Variants of a minibinder against a clostridial DNA polymerase beta domain protein

The target is a DNA polymerase beta domain protein region from Clostridia, possibly a single domain of the full protein.

Target sequence: MPDLTNTEQEVLKYFVHYLNKIHPGEITKVLLYGSRARGDHRLDSDMDVLILVKDKKNIDRDKIYDFVLDSELEHGIDISVNIYENEQFNKLLQINAPFATNVVKEGETLWTL

Starting binder, 71 residues: SNPNFKPPRPPTEEEKKIIREIYLKKGLSEEEVDMIIELAEDVGVKVIAEAIPDSGLSPEEIEFLKKLRNQ

Here is the predicted structure of the unmutated complex.
């Protein structure tokens, strides 16, 4: 398990719940990646979250940004969000993009469909 | 910092032209390169630049990719 504070863990759990509430059936996986997933982060480093979805056109990014902004304002917690379709992520793997290979190697699944 | 306000930057038209030339030189087909450029428009040019190996590239091409990787 990544080395997260109780508040960070609760914020991430609520974020997953929120994503599935506003986009039922659309989210296929949510992952923590980057330094937080590796455990080599600084105290003030962002939580890097990858959201895999069926169809990006069905995603209301403004609502996702609203949550991220509220998390910063209420808790001082910075969430960095990337949203990819499953097929886009698979194509990144096919071309050996380090972003994608590092997610597979080091990422922590927060939720899966 | 505030990474939630760093949306992925798509490539400019000049950047697309250079990326296309690099991949064609590496032996990809026009169709494969079209797919990669479409992907870059959505996931951001930095992600694609990080996927391109430096081998076989001119110093100018390597410097171009390094600038994209460092944004």
């Amino acid at each position: 398990m990544p080395d997260l504070t109780n508040t960070e863990q609760e914020v991430l759990k609520y974020f997953v719940h929120y994503l599935n509430k506003i986009h039922p059936g659309e989210i296929t996986k949510v992952l923590l990646y980057g330094s937080r997933a590796r455990g080599d982060h600084r105290l003030d480093s962002d939580m890097d979250v990858l959201i895999l979805v069926k169809d990006k056109k069905n995603i209301d990014r403004d609502k996702i940004y609203d949550f991220v902004l509220d998390s910063e304002l209420e808790h001082g917690i910075d969430i960095s969000v990337n949203i990819y379709e499953n097929e886009q992520f698979n194509k990144l793997l096919q071309i050996n993009a380090p972003f994608a290979t590092n997610v597979v190697k080091e990422g922590e699944t927060l939720w899966t469909l | 910092s505030n990474p939630n306000f760093k949306p992925p930057r798509p490539p400019t038209e000049e950047e697309k032209k250079i990326i296309r030339e690099i991949y064609l030189k590496k032996g990809l087909s026009e169709e494969e390169v079209d797919m990669i450029i479409e992907l870059a428009e959505d996931v951001g040019v930095k992600v694609i630049a990080e996927a391109i190996p430096d081998s076989g590239l001119s110093p100018e091409e390597i410097e171009f990719l390094k600038k994209l990787r460092n944004q």

The site centers on the target's Gln88, Lys91, Leu92 and Ile95, a helical stretch followed by Ala97 and Pro98, with Tyr84 and Lys56 nearby. The binder covers it with its second and third helices, while its N-terminal loop reaches the target's Val68. All structures and binding effects here are computed predictions, not measurements. Each design is compared with its parent, the best design up to that point.

Consider F5Y with L39G. Predicted affinity falls far below the parent's. The binder's Phe5 has no steady contact, but its Leu39, in helix 2, rests on the target's Gln88, Lys91 and Leu92. The variant cannot be placed reliably. Glycine would remove that packing and loosen the helix, though the two edits are not separated.

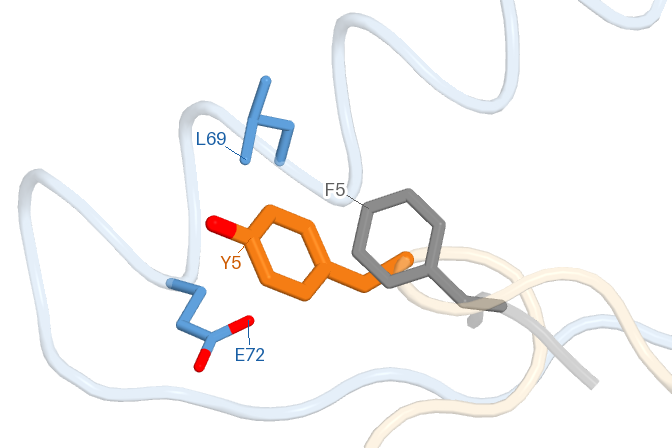
F5Y near Leu69 and Glu72, with the old side chain gray, the new one orange and target residues blue. These views use one predicted model apiece and draw its polar contacts as dashes; the text goes by what most predictions agree on, which may be fewer bonds.

Taken on its own, S1Y appears binding-neutral in the prediction. The binder's Ser1 only grazes the target's Asp78, and tyrosine finds no lasting partner, as might be expected at a mobile chain end. The parent stays.

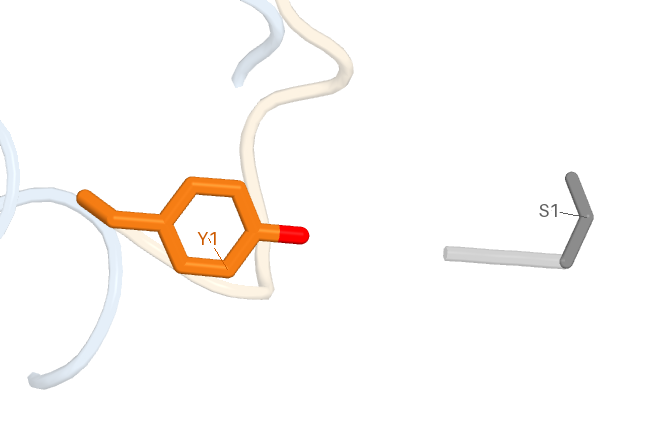
S1Y, with the parent overlaid on the new pose and no target residue close enough to draw.

Binding-wise, the F5L and A51F variant is predicted to be severely impaired. The binder's Ala51, in helix 3, sits against the target's Ile95 and Ala97. No dependable pose emerges, perhaps because a phenyl ring cannot fit where a methyl group did.

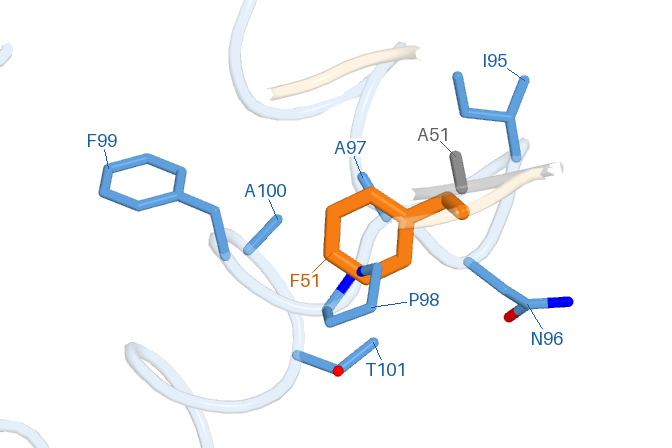
A51F overlaid on the parent's pose, beside target residues Ile95 through Thr101.

The design with S1E and P3V is modelled as about equivalent to the parent. In the binder's loop, position 1 loses its faint touch on the target's Asp78, and valine meets the target's Tyr65 where proline had no partner. The added contact brings no evident benefit, and neither edit is kept.

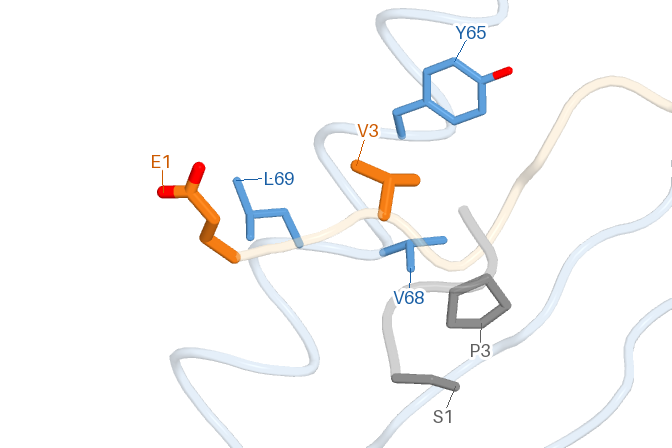
P3V and S1E, with the parent overlaid on the new pose and the target's Tyr65, Val68 and Leu69 drawn.

Pairing P3V with D42L lowers predicted affinity. The binder's Asp42, in helix 2, forms a salt bridge with the target's Lys56 and a hydrogen bond to its Gln88. Leucine can make neither and hardly reaches them, while the binder's Val3 has no steady contact this time. Losing the polar interactions is the likelier cause.

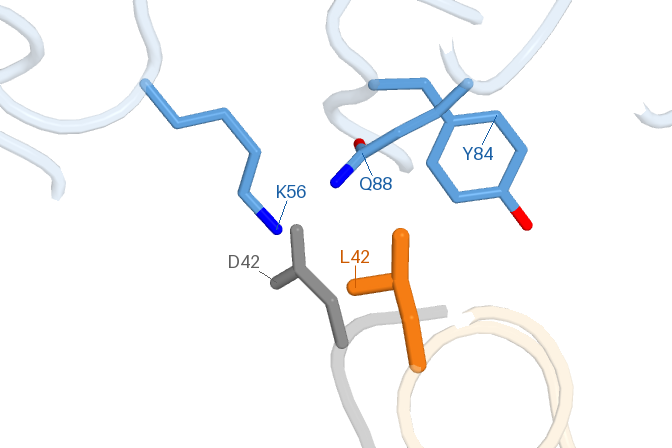
D42L with the target's Lys56, Tyr84 and Gln88.

By itself, D42E is predicted to favor binding, and it is carried forward. The local contacts do not explain this: glutamate keeps the charge but only brushes the target's Lys56 and Gln88. Elsewhere, the binder's Phe5 gains the target's Val81, and the binder's Val43 trades the target's Leu92 for Gln88, so a small resettling may contribute.

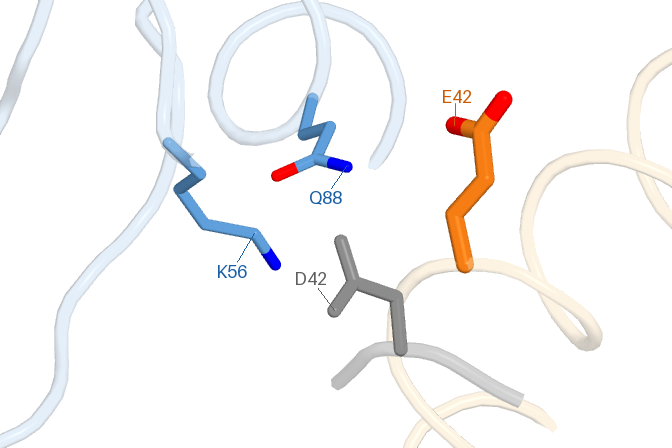
D42E with the target's Lys56 and Gln88.

In predicted binding, the L39E variant is greatly impaired, and it has no credible pose. The edit puts a carboxylate where the binder's leucine lay against the target's Leu92. The cost of burying that charge probably outweighs any attraction to the target's Lys91.

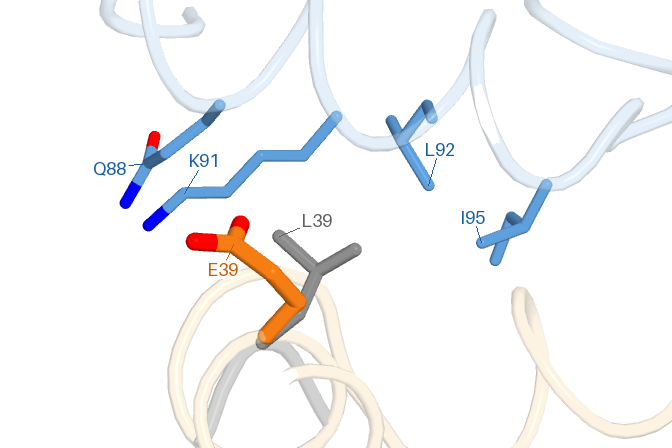
L39E overlaid on the parent's pose, with the target's Gln88, Lys91, Leu92 and Ile95.

The F5Y and V47Q design behaves as an improved binder in the prediction and becomes the parent. In helix 3, Val47 touched only the target's Leu92. Glutamine keeps that contact, reaches the target's Phe99 and hydrogen-bonds to its Tyr84. The binder's ring at position 5 moves from the target's Ile64, Tyr65 and Val81 to Arg61. The new hydrogen bond is a plausible source of the gain, but either edit could be responsible.

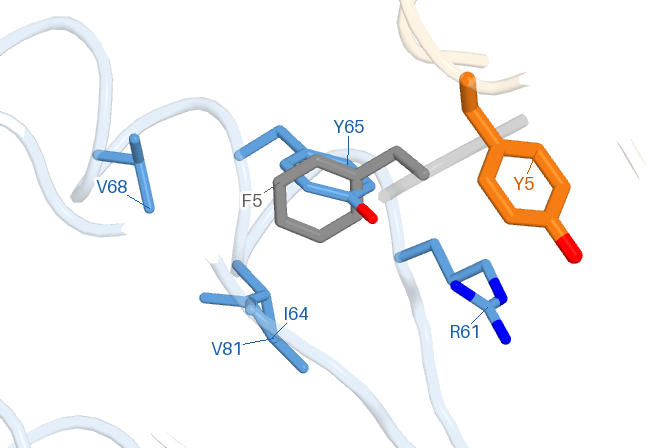
F5Y with the target's Arg61, Ile64, Tyr65, Val68 and Val81.

Consider M35E with V43Q. Computed affinity is sharply lowered, and the binder's placement is uncertain. In the parent's helix 2, Met35 lies along the target's Lys91 and Val43 against its Tyr84. Both edits put polar groups into nonpolar contacts, and either could account for the loss.

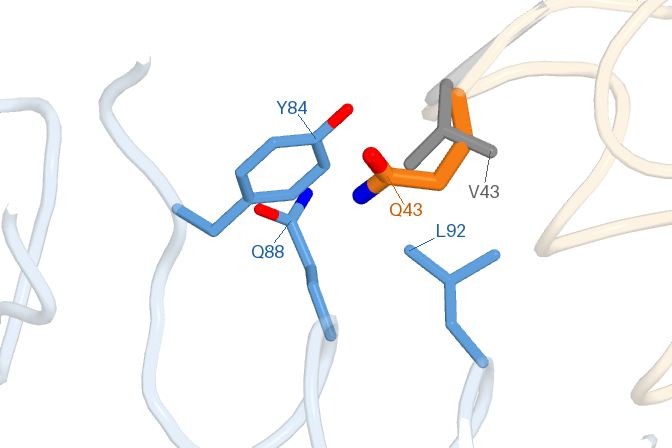
V43Q overlaid on the parent's pose, with the target's Tyr84, Gln88 and Leu92.

Taken on its own, A51F is predicted to disfavor binding strongly, again without a reliable pose. This edit therefore needs no help from F5L to do harm. The space between the binder's Ala51 and the target's Ile95 and Ala97 seems too tight for a ring.

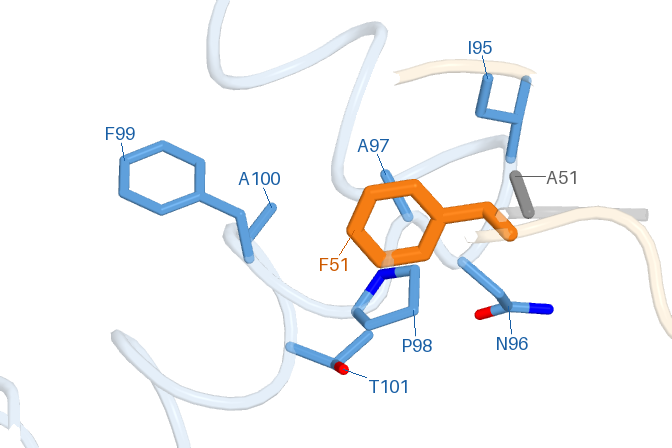
A51F overlaid on the parent's pose, near the target's Ile95, Ala97, Pro98 and Phe99.

Binding-wise, the S1D and L39F variant is modelled as badly impaired. The binder's Ser1 now just skims the target's Asp62, whereas its Leu39 is seated on the target's Lys91 and Leu92. The new contacts are unresolved, but a rigid ring in the leucine's place is the more probable problem.

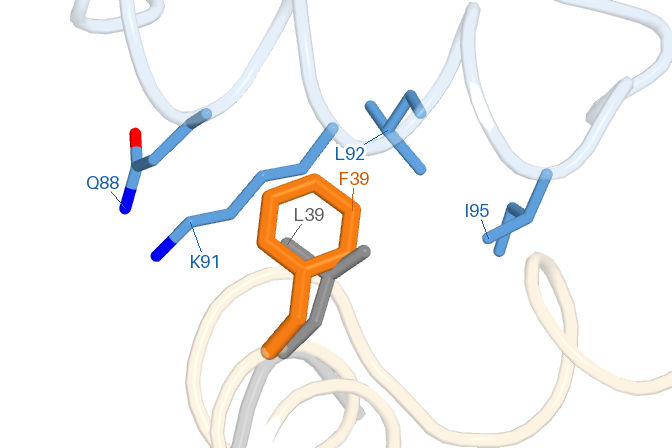
L39F overlaid on the parent's pose, with the target's Gln88, Lys91, Leu92 and Ile95.

Combining L39F with A51K gives a heavily compromised binder in the prediction, with no settled pose. Both side chains grow, one against the target's Lys91 and Leu92, the other against its Ile95 and Ala97. Crowding, or a charge on a nonpolar patch, could explain the result.

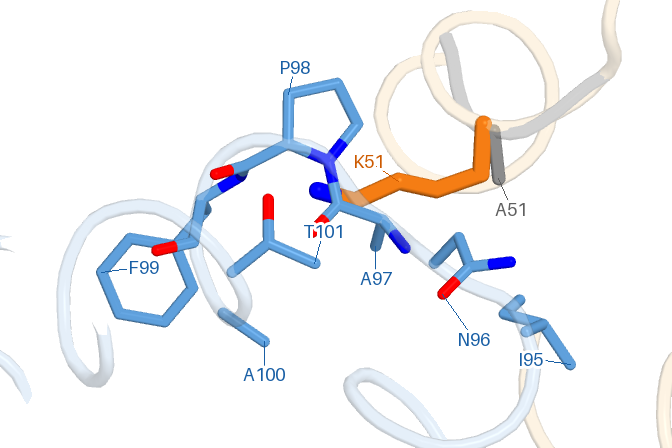
A51K overlaid on the parent's pose, beside target residues Ile95 through Thr101.

With M35D and Q47Y, predicted affinity is much lower. Aspartate loses methionine's contact with the target's Lys91. Tyrosine lies against the target's Tyr84 and Phe99, but hydrogen-bonds to Asn82 instead of Tyr84 and leaves Leu92. The binder shifts, bringing its Val43 onto that leucine. These new contacts apparently do not compensate, and each edit's share is unknown.

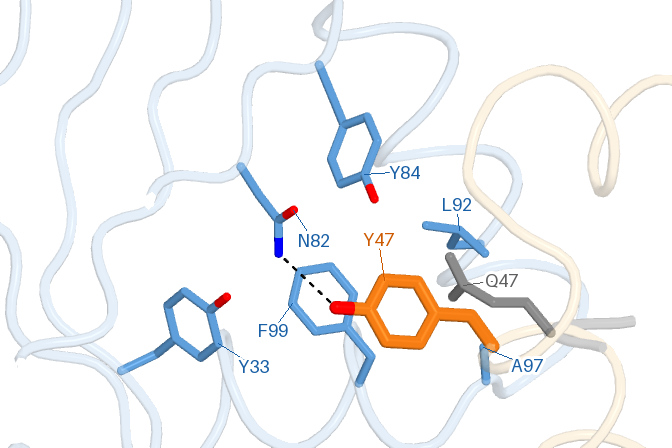
Q47Y with the target's Tyr33, Asn82, Tyr84, Leu92, Ala97 and Phe99.

Alone, L39M is computed to disfavor binding heavily, and no trustworthy pose is found. Methionine is hydrophobic and close to leucine in size, which suggests that the surface formed by the target's Lys91 and Leu92 suits leucine's branched shape in particular.

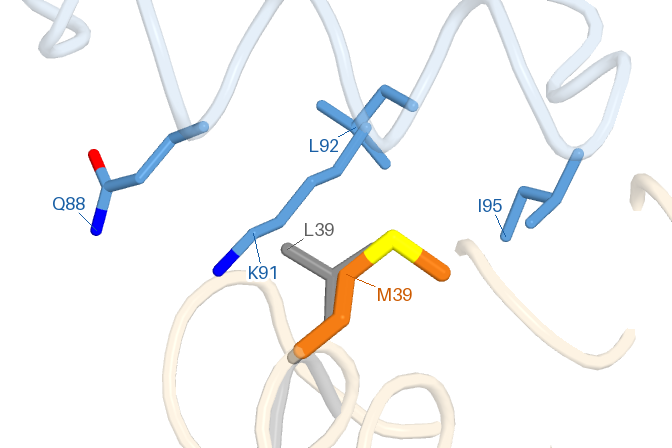
L39M overlaid on the parent's pose, with the target's Gln88, Lys91, Leu92 and Ile95.

For the V43L and A51L variant, expected binding is severely impaired. In the parent, Val43 meets the target's Tyr84, and Ala51 its Ile95 and Ala97. Both edits stay nonpolar, so extra bulk is the likely fault, though there is no firm pose to show where.

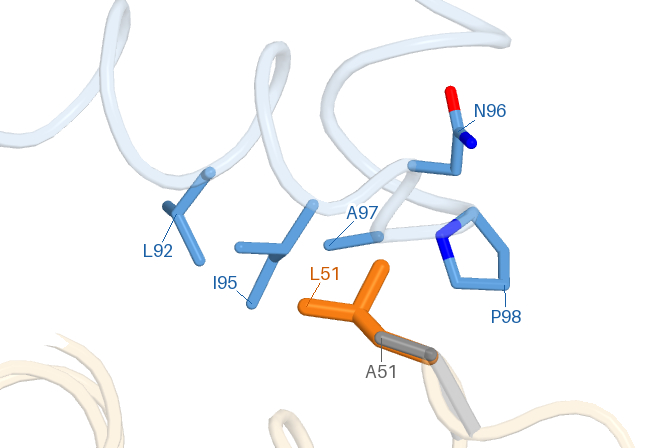
A51L overlaid on the parent's pose, with the target's Leu92 and Ile95 through Pro98.

Variant I48K is predicted to be a much weaker binder and cannot be positioned with confidence. The parent's Ile48, in helix 3, helps cover the target's Ile95. Lysine probably disrupts that hydrophobic cluster.

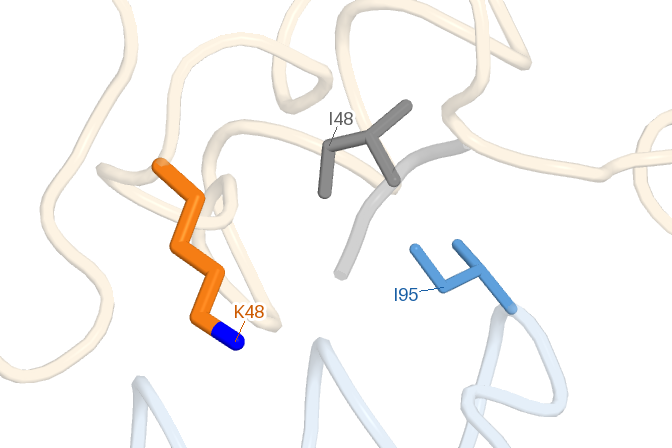
I48K overlaid on the parent's pose, beside the target's Ile95.

Consider Y5W with E32K. Predicted affinity is raised, and both edits are kept. Tryptophan holds the contact with the target's Arg61 and adds its Tyr65, as a broad ring that can stack on either might. The binder's position 32, in helix 2, has no steady target contact before or after. The contacts point to tryptophan, but the charge reversal could act at a distance.

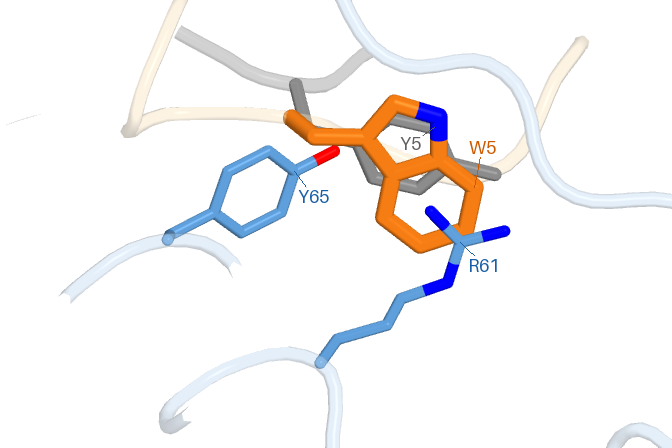
Y5W with the target's Arg61 and Tyr65.

Taken together, W5F and M35R strongly disfavor modelled binding and leave the pose undetermined. A smaller ring may cover less of the target's Arg61 and Tyr65, and arginine may be repelled by the target's Lys91, where methionine rested. Neither edit is tested alone.

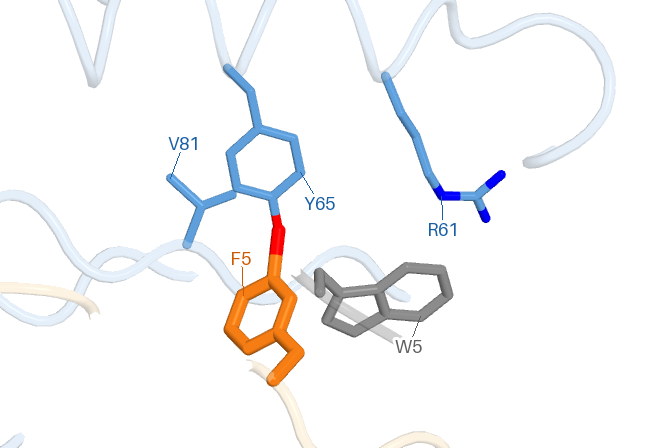
W5F with the target's Arg61, Tyr65 and Val81.

The best design overall carries F5W, E32K, D42E and V47Q relative to the start. It is predicted to bind far better than the starting binder, and its interface is modelled with confidence.

Final sequence: SNPNWKPPRPPTEEEKKIIREIYLKKGLSEEKVDMIIELAEEVGVKQIAEAIPDSGLSPEEIEFLKKLRNQ

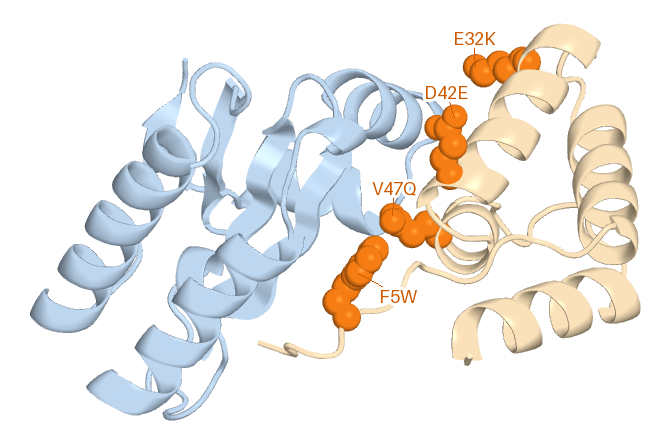
The whole complex, with the target pale blue, the binder pale orange and side chains that differ from the start as orange spheres.

The predictions favor a closely fitted nonpolar core: the binder's Met35 and Leu39 on the target's Lys91, Leu39 also on Leu92, and the binder's Ile36, Ile48 and Ala51 around the target's Ile95. Leucine is preferred at 39 and alanine at 51, since every design that replaces either fares far worse. The binder's Met35 and its Val43, which lies on the target's Tyr84 and Gln88, also look worth keeping, though that evidence comes only from paired edits.

Around the core, the predictions favor glutamate at binder position 42, which hydrogen-bonds to the target's Gln88 in the final model. With less certainty, they favor glutamine at 47, bonded to the target's Tyr84, and a large aromatic at 5, against its Arg61 and Tyr65. The binder's Ser1 ends up making backbone hydrogen bonds with the target's Asp46 and Ile79, but tolerates replacement in the starting design. The changes to avoid are charge in the core, extra bulk at 51 and even a conservative swap at 39.